# Designing a minibinder for a Fusarium dioxygenase

The target is an Fe2OG dioxygenase domain-containing protein from the Fusarium oxysporum species complex, possibly just one domain of it.

Target sequence: MFFIHHPLSDVLSDKTARGHNAHTDVGSFTLLFTEQPGLQVMSPTINKWEYVAAKPGHAIINVADTLRFISKRRFRSAMHRVLPPGGKMVEDRYSAAYFLRASDIAVFKGMDGEEVTAEQWFLSKYSSFNKTMEEQRVDSVATGGMDKDLGFQV

Starting binder, 70 residues: QRNRNFPPSVSLELFLPDEDDDGLDVRLILYFDDGSVIPVTLRPPFDDDDDDEPYMIAYIDLEEETVEFI

Computed backbone of the complex, before any changes:
């Protein structure tokens, strides 16, 4: 059993500009409370980006990389991006995400088939988001390999 | 029209399938500070013809305490 508790956290900032590109989240789930438009998820069945609207009184939960790997890839990570329809976020609206991460004892076969810990996967993903693409020529780390699994287009 | 607190404080428990399970269901129990308790069960998609199983993403209706897969 793995247990995470986060207090409520994030207001959008310049760091969310890095989250505009297609990616998957690192952990097991993301629980999102949002008032903002622009979340799109890649549908694996129709191979298209679809908007997921903010609904009053609703939260959004999505599967992330660690659950995909722990489940031996039986779950798919939600590949998503933020593309506001008007080109900009709505002022005075908030978005907060809770990231549920696997326990520190979680060992799984990662993207390359090697055993890694959840922490090692986090560090790989964090490094990919912070570096230029030329060092990460293989380049599927931001999506946890989902771009290749879906036959891909981004 | 008044803004409510957004989002509510939440805590959760996660139950992963273990080595002795035949199923791959993952259970998540969400505890909200308004007293709501919302169980979420996720099943992995399959390749079969009846693959209308839940996607990797869902709405959680905080009032009805229901889960709608997208």
């Amino acid at each position: 059993m793995f247990f995470i508790h986060h207090p409520l956290s994030d207001v959008l900032s310049d760091k969310t500009a890095r989250g505009h590109n297609a990616h998957t989240d690192v952990g097991s789930f993301t629980l999102l409370f949002t008032e903002q438009p622009g979340l799109q998820v890649m549908s694996p069945t129709i191979n298209k980006w679809e908007y997921v609207a903010a609904k009053p009184g609703h939260a959004i939960i999505n599967v992330a990389d660690t659950l995909r790997f722990i489940s031996k890839r039986r779950f798919r990570s939600a590949m998503h991006r933020v593309l506001p329809p008007g080109g900009k976020m709505v002022e005075d609206r908030y978005s907060a995400a809770y990231f549920l991460r696997a326990s520190d004892i979680a060992v799984f076969k990662g993207m390359d088939g090697e055993e890694v810990t959840a922490e090692q996967w986090f560090l790989s993903k964090y490094s990919s988001f912070n570096k230029t693409m030329e060092e990460q020529r293989v380049d599927s780390v931001a999506t946890g390999g989902m771009d290749k699994d879906l036959g891909f287009q981004v | 029209q008044r803004n409510r607190n957004f989002p509510p404080s939440v805590s959760l428990e996660l139950f992963l399938p273990d080595e002795d399970d035949d199923g791959l269901d993952v259970r998540l129990i969400l505890y909200f500070d308004d007293g709501s308790v919302i169980p979420v069960t996720l099943r992995p998609p399959f390749d079969d013809d009846d693959d209308d199983e839940p996607y990797m993403i869902a709405y959680i209706d905080l009032e009805e305490e229901t889960v709608e897969f997208i």

The site spans target strands carrying F29, L31, F33, I61 and Y98, helical residues around L67, and neighboring loops. All structures and binding effects here are computed, not measured in a laboratory.

Each variant is compared with the parent sequence, the best design so far, which stays in place unless a variant improves on it. Changes always refer to the binder.

## P to R at position 7, V to L at 10, L to M at 30, D to P at 61

Problem: Is this variant predicted to bind better than the parent sequence?

Solution: No, it is a far poorer binder, with no reliable placement on the target. In the parent, binder P7 touches target F33 and A96, binder V10 and L30 meet target L31, and binder D61 meets target H58. Proline lacks a backbone NH and may disrupt the strand at 61, but no change is isolated.

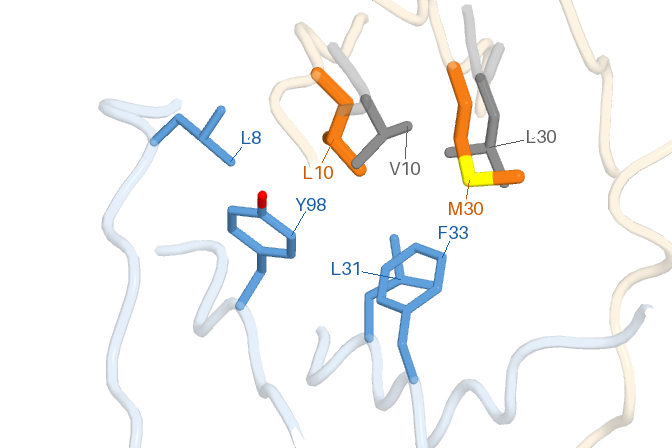
V to L at 10 and L to M at 30 near target L31, F33 and Y98, with old side chains gray, new ones orange and target residues blue. Only one of the repeated predictions is pictured each time, with dashes for its possible hydrogen bonds; the discussion ignores those that don't recur across predictions.

## V to N at position 10, F to A at 15, I to N at 60, L to S at 62

Problem: Do these changes reduce predicted binding?

Solution: Yes, sharply, and no dependable pose emerges. In order, the original side chains contact target L31 and Y98, M1, I61, and F33. Making all four smaller or polar probably removes too much hydrophobic packing.

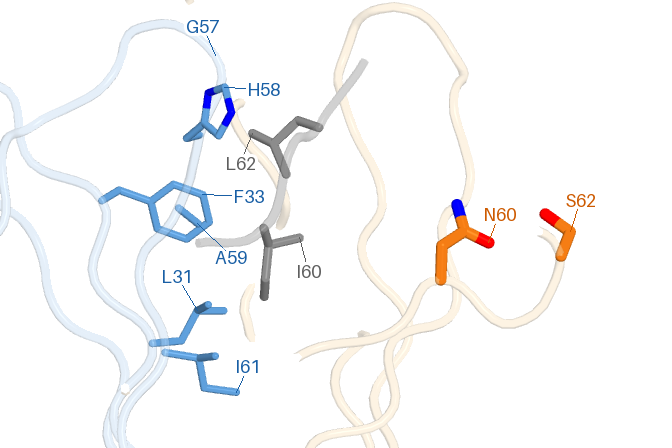
L to S at 62 and I to N at 60, overlaid on the parent's pose near target F33 and I61.

## S to P at position 9

Problem: Briefly, what does this do to predicted binding?

Solution: It improves it. In this binder loop, serine only grazes target Y98. Proline rests against target F33 and Y98 and takes over a backbone hydrogen bond to Y98 from binder P8. Its rigid, nonpolar ring plausibly suits these aromatics. This variant becomes the parent sequence.

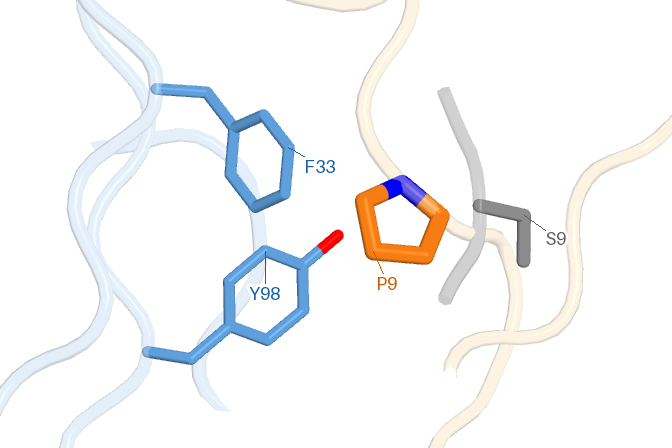
S to P at 9 beside target F33 and Y98.

## I to T at position 57

Problem: Is the threonine version a better binder in the prediction?

Solution: No, they are on par. Both strand residues touch target V41 and V52. Threonine gives up target I60 but hydrogen-bonds to target N62, apparently an even trade.

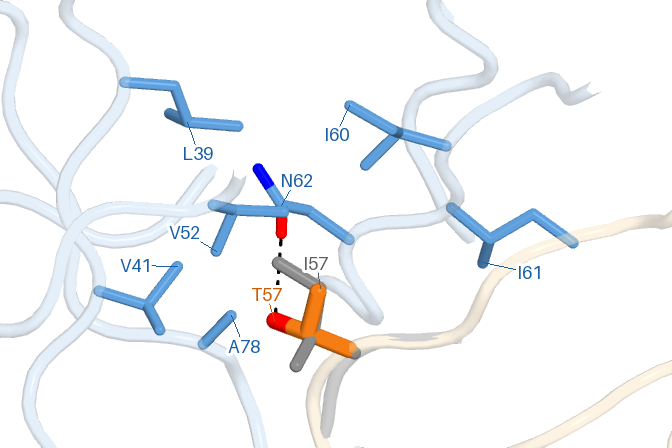
I to T at 57 among target V41, V52, I60 and N62.

## N to T at position 3, D to I at 51

Problem: Is this pair expected to reduce binding?

Solution: No, binding holds. Both loop positions are peripheral: 3 goes from brushing target G57 to brushing E35, while 51 only skims target R76 either way.

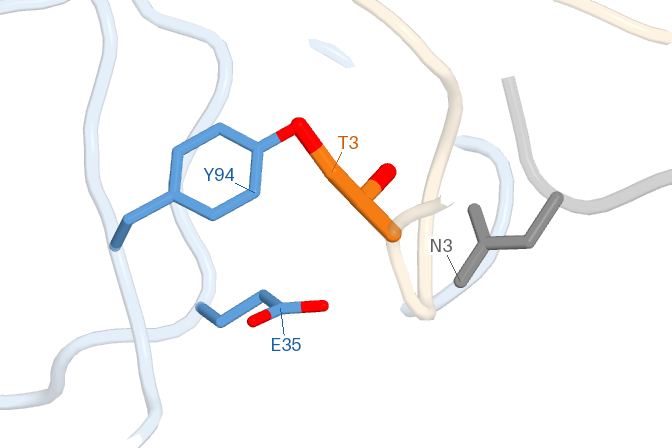
N to T at 3 near target E35 and Y94, with the old binder overlaid on the new pose.

## F to Y at position 6, E to Q at 13, E to D at 19, D to V at 52

Problem: In short, how does predicted binding respond?

Solution: It suffers. Position 6 loses its packing on target Y94, and 52 its faint contact with target T45 and R76. Binder Q13 gains target H5, and 19 no longer sits by the like-charged target E115, but these apparent gains do not rescue the combination.

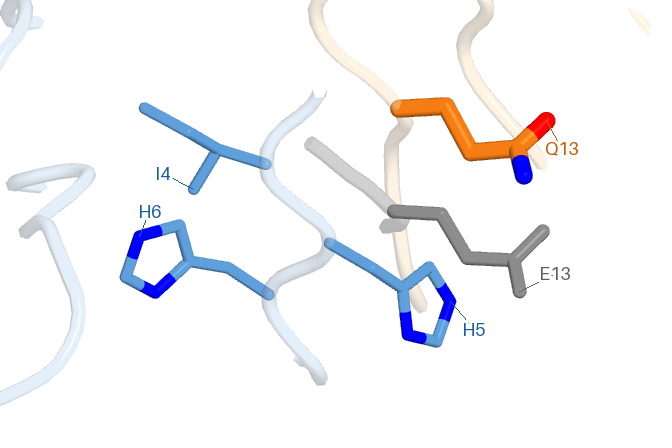
E to Q at 13 beside target I4, H5 and H6.

## L to A at position 14

Problem: Does alanine make a better predicted binder?

Solution: No, the two are level. This strand position keeps target F29, loses L100 and adds a backbone hydrogen bond with target I4. Leucine's bulk seems dispensable.

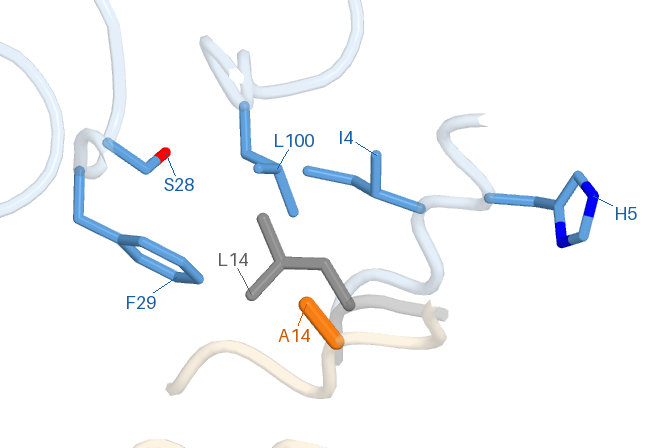
L to A at 14 near target I4, F29 and L100.

## F to G at position 6, L to A at 14, A to G at 58, I to V at 60

Problem: Do these changes weaken modelled binding?

Solution: No, they strengthen it. Binder G6 largely lets go of target Y94, while A14 still touches target F29 and L100. Binder G58 and V60 retain backbone hydrogen bonds with target I61 and A59, respectively. Smaller side chains may let the surfaces settle together, as binder L16 now reaches target I70 and binder L30 reaches target L31. No single change can be credited, and all four enter the parent sequence.

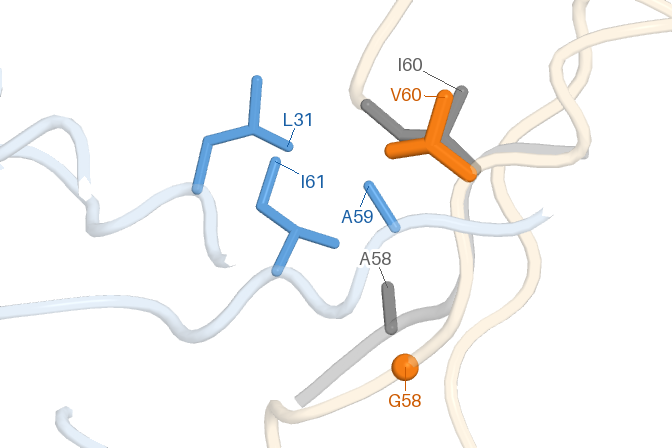
I to V at 60 and A to G at 58 beside target L31, A59 and I61.

## F to S at position 69

Problem: What is the predicted effect on binding?

Solution: It impairs it. Phenylalanine, on the binder's last strand, lies against target V63, whereas serine makes no lasting contact. The small polar group probably leaves this nonpolar spot uncovered.

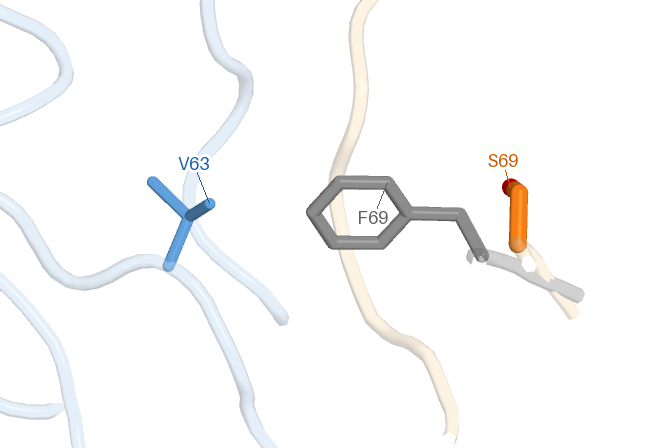
F to S at 69 near target V63.

## E to D at position 13

Problem: Is the aspartate version expected to be the better binder?

Solution: No, they are comparable. Glutamate has no stable partner on this strand, while aspartate touches target F3 and hydrogen-bonds to H5. Binder L16 loses target I70, which may offset the gain.

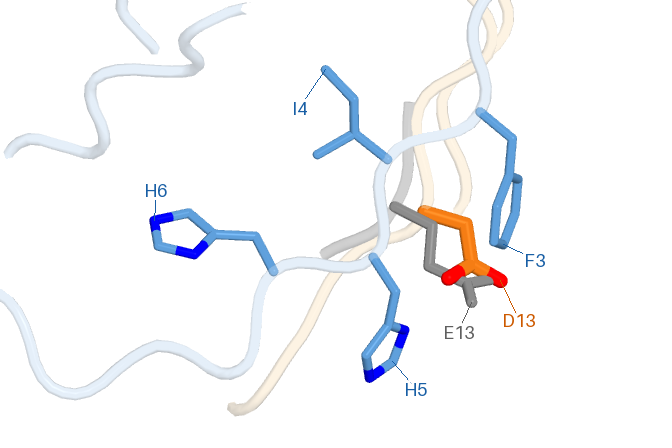
E to D at 13 near target F3 and H5.

## L to E at position 30, L to Q at 42, E to D at 53, I to T at 57

Problem: Does this set lower predicted binding?

Solution: Yes, greatly, and the binder adopts a different pose. Position 30 loses target L31, 42 loses target I61 and F75, and 53 loses its salt bridge to target R76. Threonine at 57, again bonded to target N62, is tolerated alone, so polar groups replacing the two strand leucines are likelier causes.

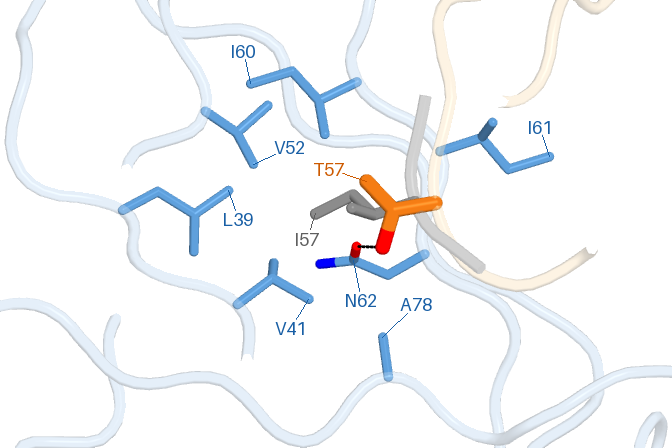
I to T at 57 near target V52 and N62.

## E to V at position 13, Y to R at 59

Problem: Briefly, how does computed binding fare?

Solution: It falls steeply. Binder V13 only grazes target F3 and I4. At strand position 59, arginine keeps the hydrogen bond to target A53's backbone but loses I60 and puts positive charge beside target K55. Repulsion is a plausible cause, though the changes are not separated.

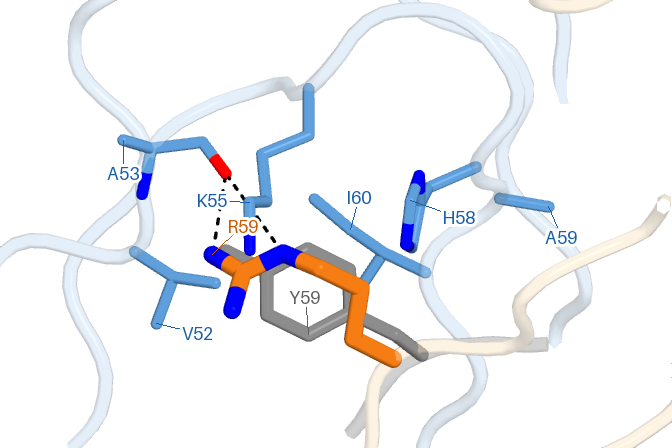
Y to R at 59 near target A53, K55, H58 and I60.

## P to A at position 7

Problem: Is this version predicted to outperform the parent sequence?

Solution: No, they are on par. Proline's loop contact with target Y94 fades, but the backbone of binder G6 gains a hydrogen bond to Y94, perhaps compensating.

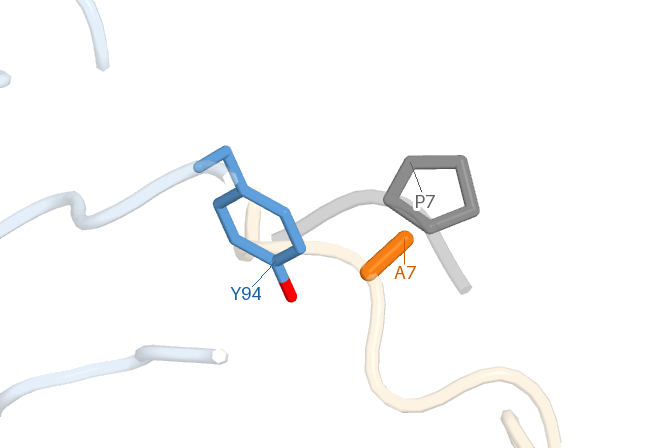
P to A at 7 beside target Y94.

## L to R at position 12, L to K at 28

Problem: Do these changes reduce expected binding?

Solution: Yes, severely. Position 12 loses target Y98 and L100, although binder K28 still touches target F29. The pose shifts, and binder P9 loses target F33 and its bond to Y98. Charged groups on these two strands probably suit the hydrophobic surface poorly.

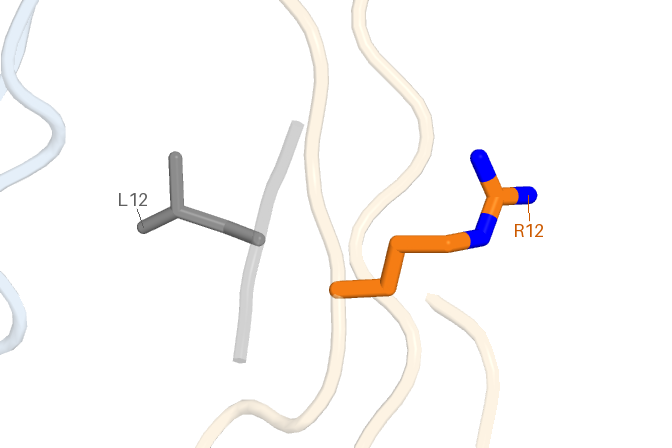
L to R at 12, with the old binder overlaid on the new pose and no target residue close enough to draw.

## V to L at position 26

Problem: In brief, what happens to predicted binding?

Solution: It drops a long way. Valine contacts target F29 and L67, and leucine keeps only F29. One lost contact hardly explains so large an effect, but valine's compact shape and strand preference may matter.

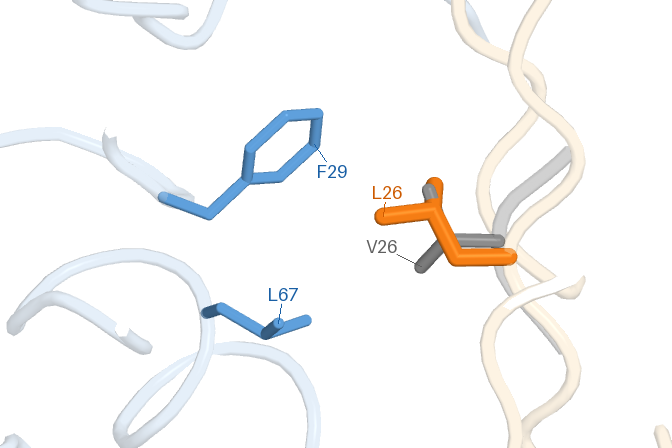
V to L at 26 beside target F29 and L67.

## L to Y at position 28, P to R at 45, E to Q at 53, D to R at 61

Problem: Is this variant a better binder in the model?

Solution: No, it is much poorer. Binder Y28 keeps target F29, but position 45 loses target F75, 53 its salt bridge to target R76, and 61 its hydrogen bond to target H58. The pose shifts, taking binder P8 and P9 off target F33. Added positive charge near target R76 may contribute.

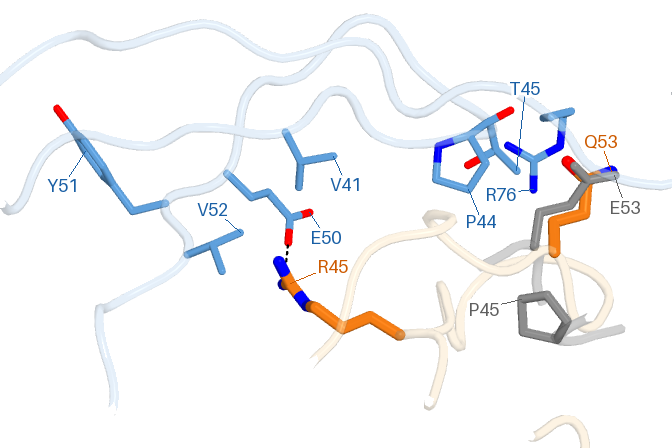
E to Q at 53 and P to R at 45 near target P44, T45 and R76.

## L to F at position 42, P to S at 54

Problem: Does this pair reduce predicted binding?

Solution: No, it increases it. Leucine at strand position 42 touches target I61 and F75, and phenylalanine adds F29 and L67, plausibly filling the hydrophobic patch better. Binder S54 keeps the backbone hydrogen bond to target R76, whose salt bridge passes from binder E53 to D52. Neither change is tested alone, and both join the parent sequence.

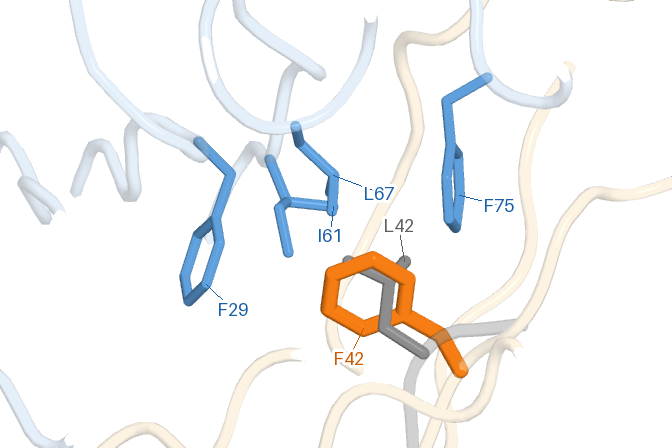
L to F at 42 among target F29, I61, L67 and F75.

## L to W at position 24

Problem: Briefly, what is the modelled effect on binding?

Solution: It impairs it. This loop residue keeps target S71 and swaps R74 for F75. Binder A14, L16 and V26 lose target F29, I70 and L67, respectively, suggesting that the large ring displaces its neighbors.

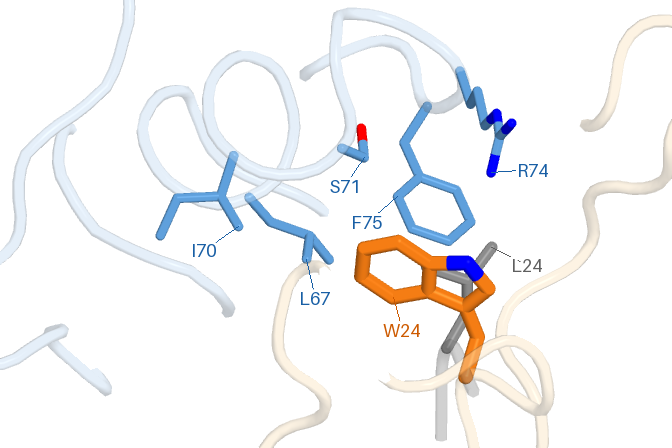
L to W at 24 near target S71, R74 and F75.

## A to Y at position 14

Problem: Does tyrosine give a better predicted binder?

Solution: No, a far poorer one. It leaves target F29 for I4, S28 and L100, adding a backbone bond with I4, while binder L24 and V26 lose target S71 and L67. Since alanine and leucine both fit, tyrosine may be too long or its hydroxyl badly placed.

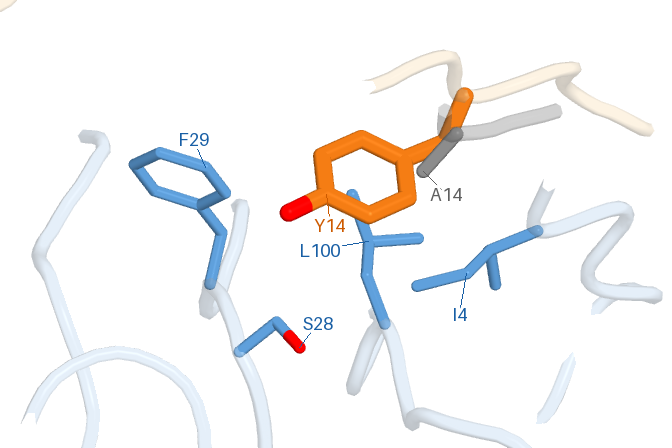
A to Y at 14 among target I4, S28, F29 and L100.

## What this target wants

The best design is the variant with L to F at position 42 and P to S at 54. It also inherits P9, G6, A14, G58 and V60, and is predicted to bind far better than the start, with a confidently modelled interface.

Final sequence: QRNRNGPPPVSLEAFLPDEDDDGLDVRLILYFDDGSVIPVTFRPPFDDDDDDESYMIGYVDLEEETVEFI

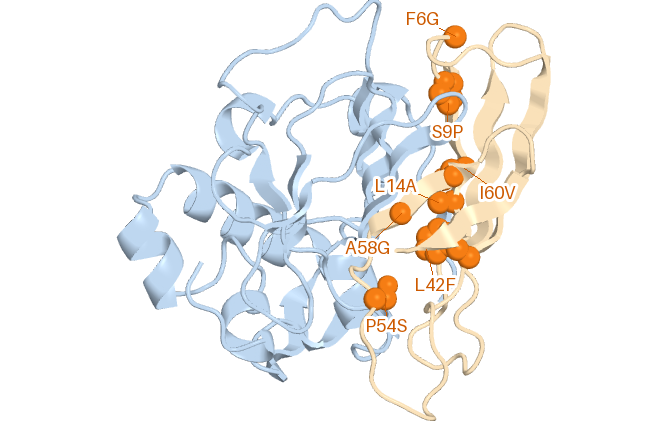
The final complex, with the target pale blue, the binder pale orange and side chains that differ from the start as orange spheres.

The predictions favor a closely fitted hydrophobic face. Binder V26, L28 and F42 cover target F29, binder L30 meets target L31, and binder F69 covers target V63. Binder P8, P9 and L12 gather around target Y98, with proline at 9 the one gain isolated by a single change.

They also favor keeping backbone pairing between binder 56 to 62 and target G57 to V63, with compact residues at binder 58 and 60. Tyrosine at binder 59 and an acidic residue near target R76 appear worth retaining. Binder positions 3, 7, 13, 51 and 57 each tolerate a substitution.

The predictions argue against charged or polar groups on the hydrophobic face, positive charge beside target K55, and extra bulk such as tyrosine at binder 14, tryptophan at 24 or even leucine at 26.